Substitutions in a nanobody modeled against an archaeal type IV pilin domain

The target was the archaeal type IV pilin N-terminal domain-containing protein from Methanosarcina.

Target sequence: MNSIDTPADSTHISVEEWVDAPSNTIYLRHVGGEPIYTKDLKINVNIDGETHVYSSANISENLGGKSFWELADVIEINTSKEWGRSVPDEDNVDVKLIDTESREVLPKCRISFSP

Starting nanobody, numbered sequentially along the chain: QVQLQESGGGLVQAGGSLRLSCAASGIISSINSTAWYRQTPGKQRERIAIILSRGRTGYVDSVKGRFTISRDDAKNTMYLQMNSLIPEDTAVYYCNLSDYGGRTNREFWGRGTQVTVSS

Co-folded model of the target and the binder:
């Protein structure tokens, strides 16, 4: 038996992450775990050592005004539009999901999907 | 096994109020969300209200401001307070629970309760 008996790591989100380099867009699809209230969420995107913040307001707008990021929803971050920054591939991007209430990094299981 | 039982449905005049209850039995982790769905004949079941494990709530636009989801963890019971009812709210209402505390998600449904709003 596995993590069922370990309450400390029971709160997980599974995220499929990928980059479309021609459009400088990072995609984050919720693929498992409890829905995330968008006002409690911000996203730190580190590109080649530089950290950029995608705010709760940006996330909510990106999701069409939805209150939750939940199964199958995709957040699309255009890095050139948001920060004037290009993103050539996934290898130089690190994404951290931040709970704005607790100020802690949300534990996530990254699922890389290569079309 | 987790079982969900709805109560509180019935016939009500437009403009009236109802309170639906959903009692849960069985072992449920603290990391769970609960929701109310409704279904009219010929349409797919739609989620109209949800409450997350940390108490955040969400509603579809058609019920926002009129319906309130809440829960009492000590009684393992979730509620839907339905105010300012209109005939379009007529549907079968289902209680749903999603438990995220294990290796795999577990989802449970109640049998449903009829709400009929007459003009």
């Amino acid at each position: 038996m596995n993590s069922i008996d370990t309450p400390a790591d029971s709160t997980h989100i599974s995220v499929e992450e990928w980059v479309d380099a021609p459009s400088n867009t990072i995609y984050l699809r919720h693929v498992g775990g409890e829905p995330i209230y968008t006002k409690d969420l911000k996203i730190n995107v580190n590109i080649d050592g530089e950290t950029h913040v995608y705010s709760s307001a940006n996330i909510s707008e990106n999701l069409g005004g939805k209150s939750f990021w939940e199964l199958a929803d995709v957040i699309e971050i255009n890095t050139s539009k948001e920060w004037g920054r290009s993103v050539p591939d996934e290898d130089n991007v690190d994404v951290k999901l931040i709970d704005t209430e607790s100020r802690e990094v949300l534990p996530k299981c990254r699922i890389s999907f290569s079309p | 096994q987790v079982q969900l039982q709805e109560s509180g449905g019935g016939l009500v005049q437009a403009g009236g109020s109802l309170r639906l209850s959903c009692a849960a039995s069985g072992i449920i982790s603290s990391i769970n969300s609960t929701a109310w769905y409704r279904q009219t004949p010929g349409k797919q079941r739609e989620r109209i209200a949800i409450i997350l494990s940390r108490g955040r709530t969400g509603y579809v636009d058609s019920v926002k401001g009129r319906f309130t989801i809440s829960r009492d963890d000590a009684k393992n019971t979730m509620y839907l307070q339905m105010n300012s009812l209109i005939p379009e709210d007529t549907a079968v209402y289902y209680c749903n629970l999603s438990d995220y505390g294990g290796r795999t998600n577990r989802e449970f449904w109640g049998r449903g309760t009829q709400v009929t709003v007459s003009s």

Every structure and outcome here was computed rather than measured, so each statement about binding is a prediction from a modeled interface.

1. Changing isoleucine 31 to proline in CDR1 and tyrosine 100 to threonine in CDR3 was predicted to impair binding severely relative to the starting nanobody. Its Tyr100 had rested against the target's Gly33, Glu34 and Pro35, while Ile31 had only brushed the target's Ser10 and Glu34. The variant could not be placed reliably. Either the lost ring or proline's constraint on the backbone might have been responsible.

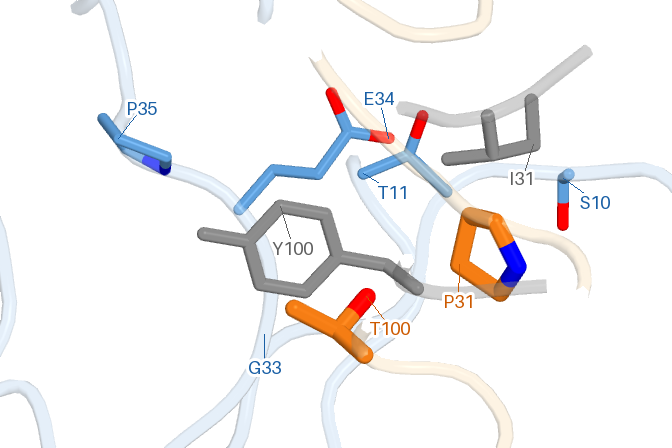
Isoleucine 31 to proline and tyrosine 100 to threonine near the target's Ser10 and Gly33 to Pro35, with old side chains gray, new ones orange and target residues blue. The close-ups each come from a single predicted structure, whose polar contacts are dashed; the discussion ignores those that don't recur across predictions.

2. Tyrosine 100 to asparagine, made alone, ranked far worse than the starting nanobody. Again no dependable model of the complex emerged. Glycine and proline offer surfaces that a flat aromatic ring can cover well, and a short, polar amide was probably a poor replacement over the target's Gly33 to Pro35.

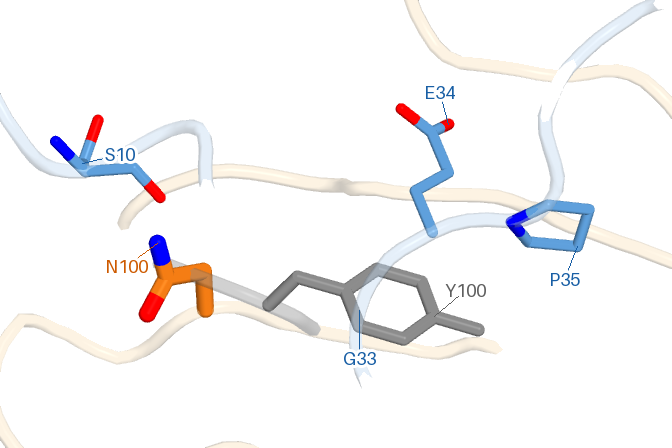
Tyrosine 100 to asparagine, laid onto the earlier pose, with the target's Gly33, Glu34 and Pro35.

3. Isoleucine 28 to leucine in CDR1, together with threonine 57 to alanine in CDR2, was predicted to improve binding, giving a new best design so far. Position 28 had no stable target contact before or after. Thr57 had grazed the target's Tyr37 and Phe68, and alanine grazed only Phe68. The nanobody settled differently, however, bringing its Ile31 and Ser33 against the target's Glu34. The benefit may therefore have been indirect, and neither substitution could be credited alone.

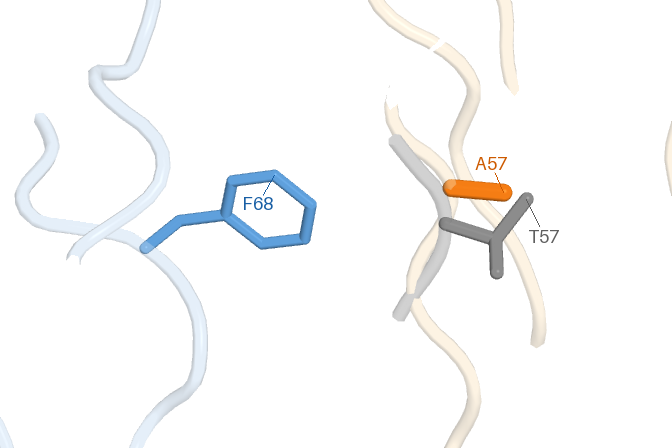
Threonine 57 to alanine beside the target's Phe68.

4. Isoleucine 50 to alanine in CDR2 was computed to be highly unfavorable against the new best design. Ile50 had leaned on the target's Phe68, a natural pairing of an aliphatic side chain with an aromatic ring. With only a methyl group left, the binding arrangement became uncertain, which suggested that this spot needed hydrophobic bulk.

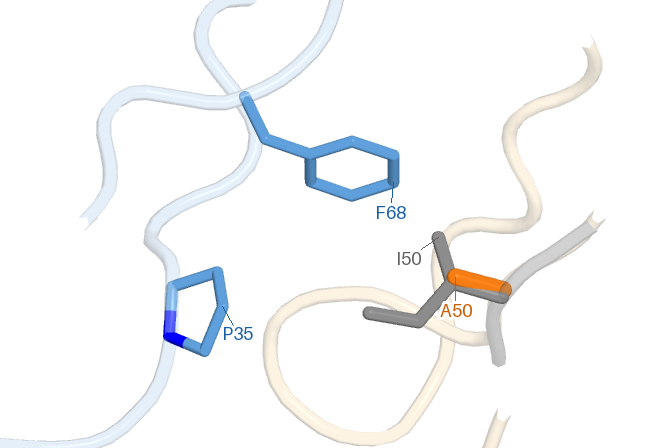
Isoleucine 50 to alanine, laid onto the earlier pose, with the target's Pro35 and Phe68.

5. The substitution of isoleucine 31 to arginine was expected to reduce affinity sharply. Ile31 had lain against the target's Glu34, whereas arginine lay against the target's His12 instead. A positive charge near a glutamate looks attractive, but no salt bridge appeared. The position seemed better served by a compact nonpolar group.

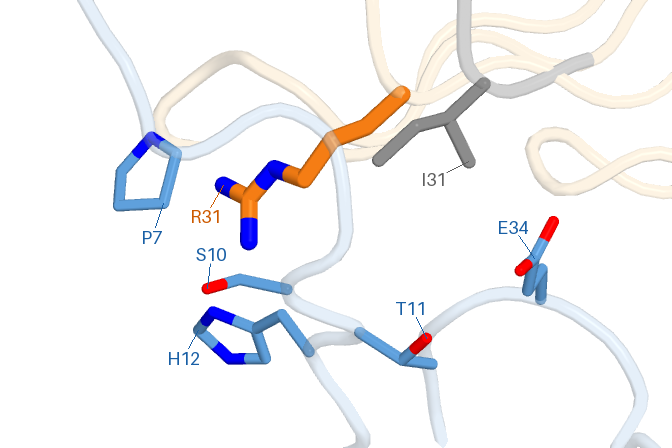
Isoleucine 31 to arginine among the target's Ser10, Thr11, His12 and Glu34.

6. Leucine 52 to isoleucine in CDR2 ranked better and was carried forward. Leucine had touched the target's Glu34, Pro35 and Phe68; isoleucine kept Glu34 and Phe68 but let go of Pro35. As the nanobody repositioned, its Ser33 went from simple contact to a hydrogen bond with the target's Glu34, and its Arg56 came against the target's Phe68. Moving the branch nearer the backbone preserved hydrophobicity and may have let these neighbors seat better.

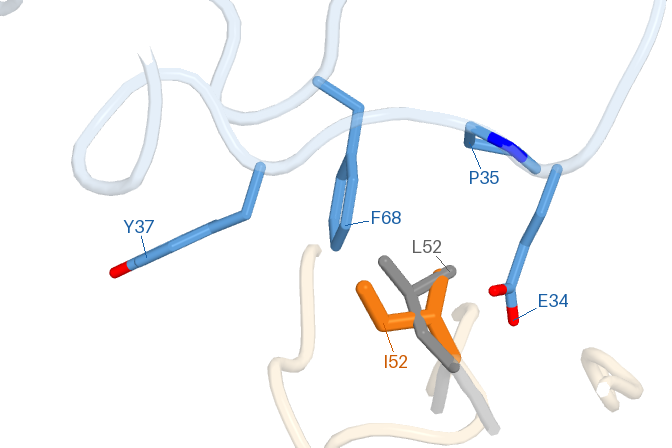
Leucine 52 to isoleucine with the target's Glu34, Pro35 and Phe68.

7. With tyrosine 100 to aspartate, the design ranked far worse than the best design so far. No trustworthy placement was found for it. Aspartate removed the ring that had covered the target's Gly33 to Pro35, the likely problem with asparagine too, and may also have been repelled by the target's Glu34.

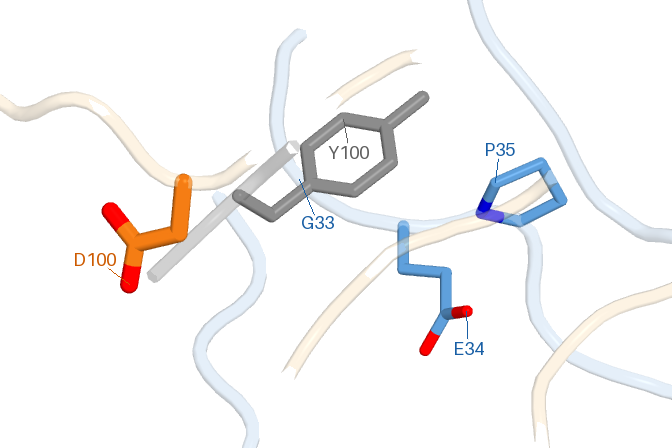
Tyrosine 100 to aspartate, laid onto the earlier pose, with the target's Gly33, Glu34 and Pro35.

8. Arginine 54 to lysine in CDR2 was predicted to impair binding greatly. Arg54 had formed salt bridges with the target's Asp40 and Asp99 and rested against its Glu101. Lysine merely skimmed the target's Thr11 and Ser102, and the displaced nanobody also lost the contacts of its Ile31 and Ser33 with Glu34 and of its Arg56 with Phe68. Charge alone was evidently insufficient, perhaps because arginine's broad guanidinium group can span neighboring carboxylates more readily than an amine can.

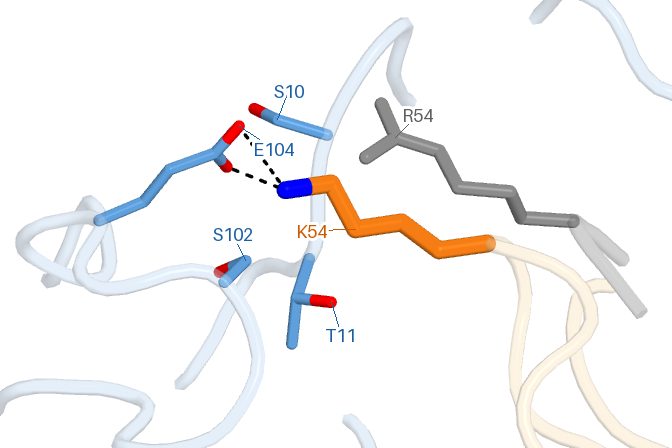
Arginine 54 to lysine, with the old binder laid onto the new pose, near the target's Thr11 and Ser102.

9. Glycine 58 to aspartate in CDR2 was expected to enhance affinity, and this became the best design so far. Glycine had made only glancing contact with the target's Phe68. Aspartate fitted against the target's Ser67 and Phe68 and hydrogen-bonded to Ser67. A short polar side chain thus appeared to fill unused space and reach a partner. Although the target site was rich in acidic residues, a negative charge was accommodated at this spot.

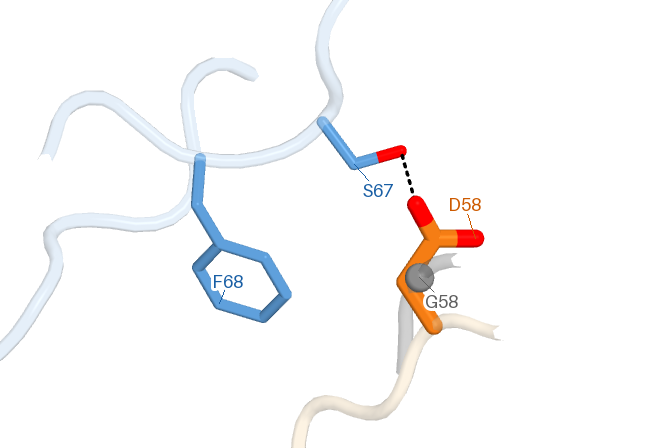
Glycine 58 to aspartate beside the target's Ser67 and Phe68.

10. Combining isoleucine 50 to leucine with arginine 54 to histidine was computed to be unfavorable. Leucine kept the contact with the target's Phe68 and added one with its Pro35. Histidine, shorter than arginine and usually uncharged, gave up the salt bridges to the target's Asp40 and Asp99 and found no lasting partner. That loss was the likelier cause, given the lysine result, although the two effects were not separated.

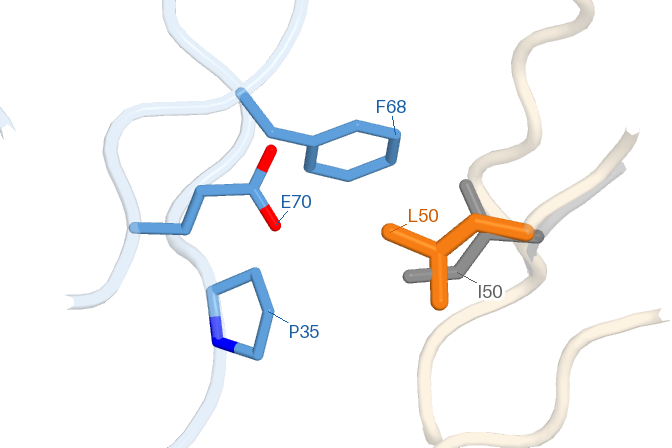
Isoleucine 50 to leucine with the target's Pro35, Phe68 and Glu70.

11. Tyrosine 100 to aspartate, now in the nanobody carrying Asp58, was computed to be strongly unfavorable. This time a complex could be modeled, with the aspartate leaving the target's Gly33 to Pro35 to hydrogen-bond with its His12. In the rearranged interface the nanobody's Asn32 met Glu34, its Ser33 met Pro35, and its Asn105 hydrogen-bonded to the backbone of Gly33. Meanwhile its Ile31 and Ile52 came off Glu34, and its Ser53 lost a backbone hydrogen bond to that residue. The new contacts apparently did not compensate, suggesting that Tyr100 helped hold the neighboring loops in register.

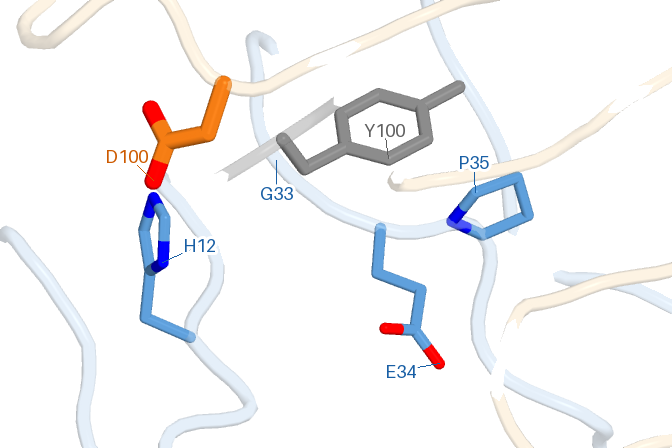
Tyrosine 100 to aspartate with the target's His12, Gly33, Glu34 and Pro35.

12. Aspartate 58 to glutamine ranked far worse than the best design so far. Asp58 had nestled against the target's Ser67 and Phe68, hydrogen-bonding to the serine, and the glutamine variant gave no convincing complex. Glutamine can also form hydrogen bonds, and uncharged glycine had been tolerated, so the longer side chain was a plausible source of trouble.

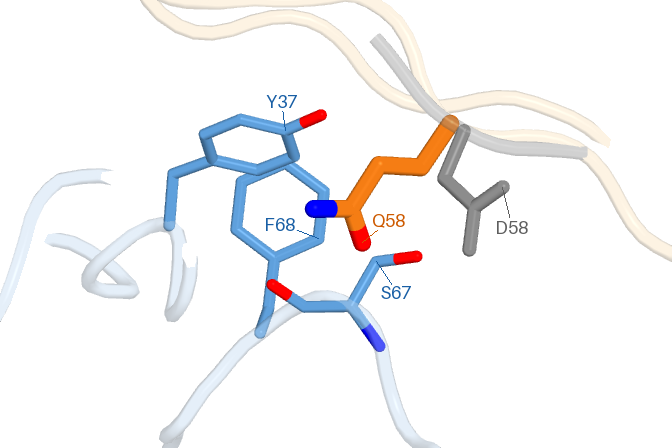
Aspartate 58 to glutamine, laid onto the earlier pose, with the target's Tyr37, Ser67 and Phe68.

13. Isoleucine 31 to lysine, paired with tyrosine 100 to leucine, was expected to reduce affinity substantially. The nanobody moved on the target, and lysine lay against the target's Ser10 in place of Thr11 and Glu34, which Ile31 had touched. Leucine still met the target's Gly33 and Glu34 but no longer reached Pro35. Both changes gave up existing contacts, so the blame could not be apportioned.

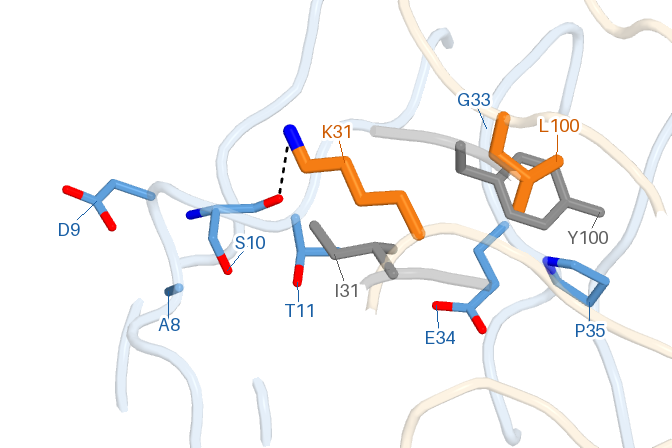
Isoleucine 31 to lysine and tyrosine 100 to leucine with the target's Ser10, Thr11 and Gly33 to Pro35.

14. For arginine 56 to serine in CDR2, the prediction was a large impairment of binding. Arg56 had done double duty, lying along the target's Tyr37 and Phe68 while forming salt bridges with its Asp40 and Glu101. Serine has neither the reach nor the charge for that role, which probably explained why the variant could not be positioned with confidence.

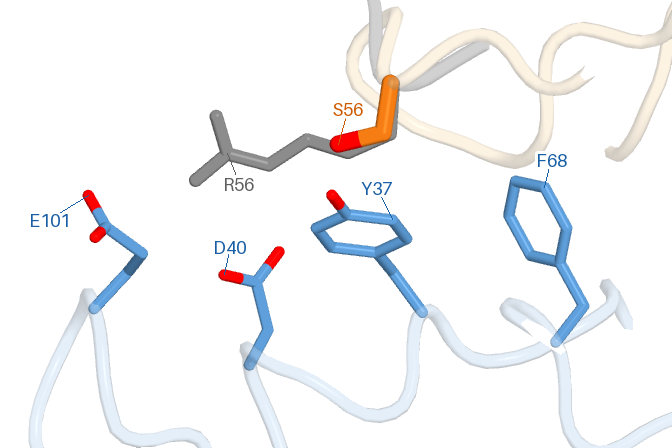
Arginine 56 to serine, laid onto the earlier pose, with the target's Tyr37, Asp40, Phe68 and Glu101.

15. Isoleucine 31 to aspartate was computed to be very unfavorable. A nonpolar contact with the target's Thr11 and Glu34 gave way to a carboxylate close to that of Glu34, and the nanobody shifted. Repulsion probably contributed, but since arginine had also fared badly, the common problem seemed to be the loss of isoleucine's snug, uncharged fit.

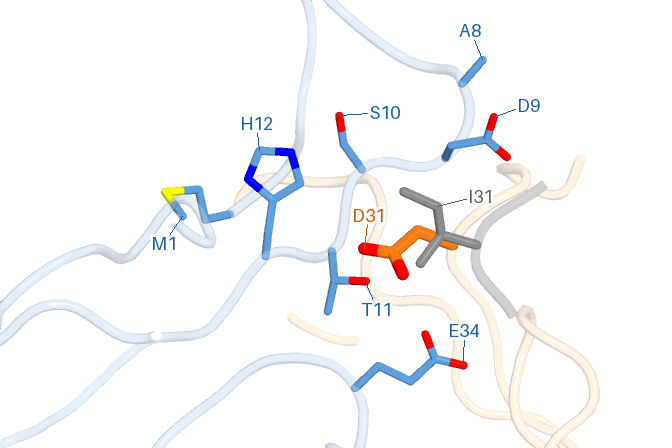
Isoleucine 31 to aspartate near the target's Ser10, Thr11, His12 and Glu34.

16. Changing aspartate 58 to isoleucine was predicted to impair binding heavily. The model offered no reliable arrangement of the partners. The target's nearby Phe68 might seem to invite a hydrophobic residue, but isoleucine's side chain cannot hydrogen-bond to the target's Ser67. Taken with glycine and glutamine, this pointed to a confined site that rewarded a short polar group.

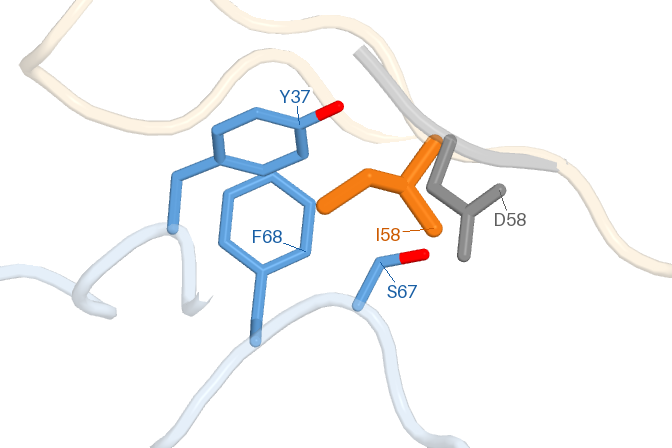
Aspartate 58 to isoleucine, laid onto the earlier pose, with the target's Tyr37, Ser67 and Phe68.

17. The design with arginine 54 to valine ranked far worse. Small and nonpolar, valine made no persistent contact with the target, and the salt bridges to the target's Asp40 and Asp99 disappeared. Like lysine and histidine, it failed to engage this acidic patch, which appeared to call for arginine's combination of length, charge and shape.

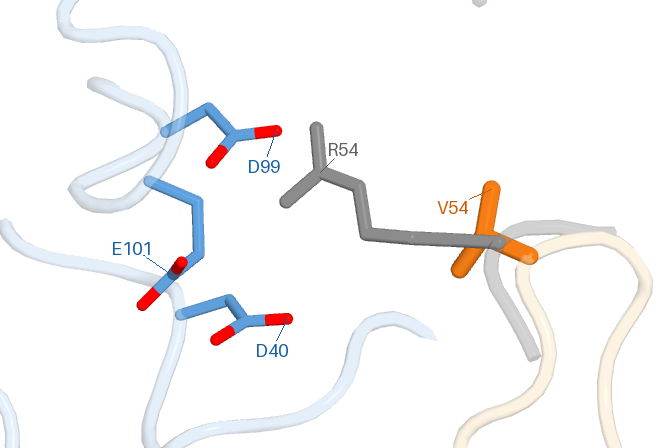
Arginine 54 to valine with the target's Asp40, Asp99 and Glu101.

18. Glycine 102 to proline in CDR3 was predicted to leave binding essentially unchanged, and it was not kept. Glycine had had no consistent target contact, whereas proline touched the target's Asp9. The loop seemed to tolerate a stiffer residue, but the added contact brought no clear gain.

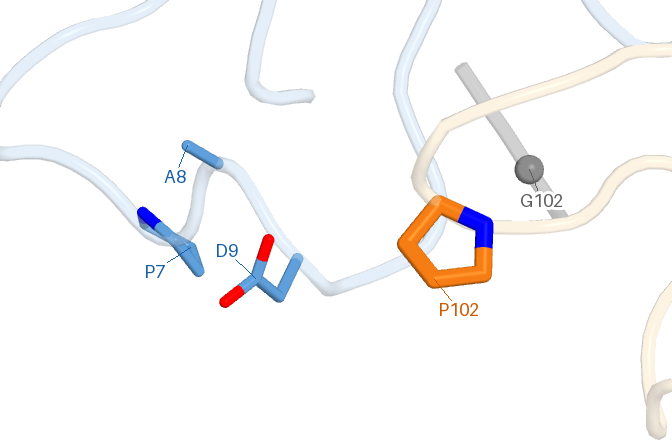
Glycine 102 to proline near the target's Pro7, Ala8 and Asp9.

19. Isoleucine 52 to threonine was expected to reduce affinity. Threonine touched the same target residues, Glu34 and Phe68, so the contacts alone did not explain the decline. It shares isoleucine's branching but is smaller and more polar, and may have offered less nonpolar surface to the aromatic ring.

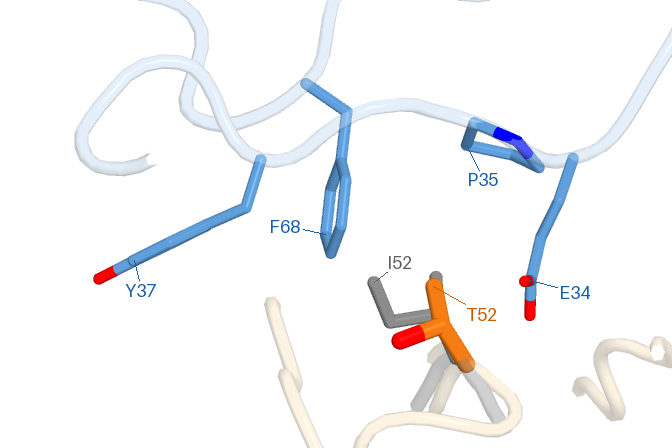
Isoleucine 52 to threonine with the target's Glu34, Pro35 and Phe68.

The best design overall was design 9, which carried isoleucine 28 to leucine, leucine 52 to isoleucine, threonine 57 to alanine and glycine 58 to aspartate. It ranked far better than the starting nanobody, and its interface was predicted with confidence.

Final sequence: QVQLQESGGGLVQAGGSLRLSCAASGILSSINSTAWYRQTPGKQRERIAIIISRGRADYVDSVKGRFTISRDDAKNTMYLQMNSLIPEDTAVYYCNLSDYGGRTNREFWGRGTQVTVSS

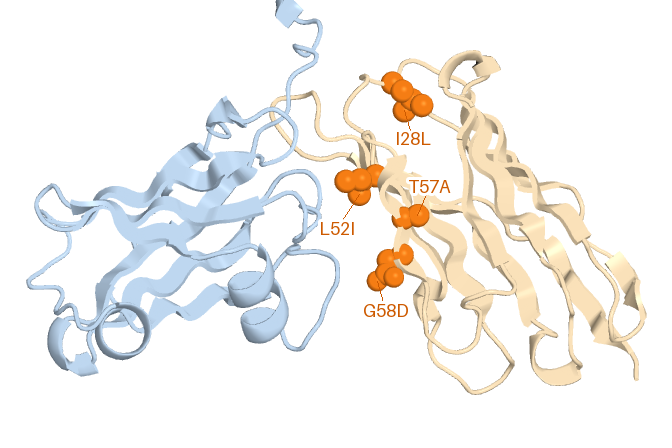
The final complex, with the target pale blue, the binder pale orange and side chains that differ from the start as orange spheres.

The predictions favored a binder that engaged this target largely through CDR2. They favored arginine at binder positions 54 and 56, the first pairing with the target's Asp40 and Asp99, the second with Asp40 and Glu101 while lying along Tyr37 and Phe68. The target's Phe68 was best met by substantial aliphatic side chains, with isoleucine at binder positions 50 and 52, and its Ser67 by a short, hydrogen-bonding aspartate at position 58.

Around the target's Glu34, the preferred arrangement had the binder's Tyr100 covering Gly33 to Pro35 and its Ile31 touching Thr11 and Glu34. The binder's Ser33 and Ser53 hydrogen-bonded to Glu34 and its framework Arg47 paired with the target's Glu70, though none of these was varied.

The predictions argued against replacing either CDR2 arginine, even with lysine at 54, and against shrinking the side chains at 50 or 52. They also disfavored a charge at 31, a small polar residue at 100, and a longer or hydrophobic side chain at 58. The modeled gains came from modest changes that left the main anchors in place.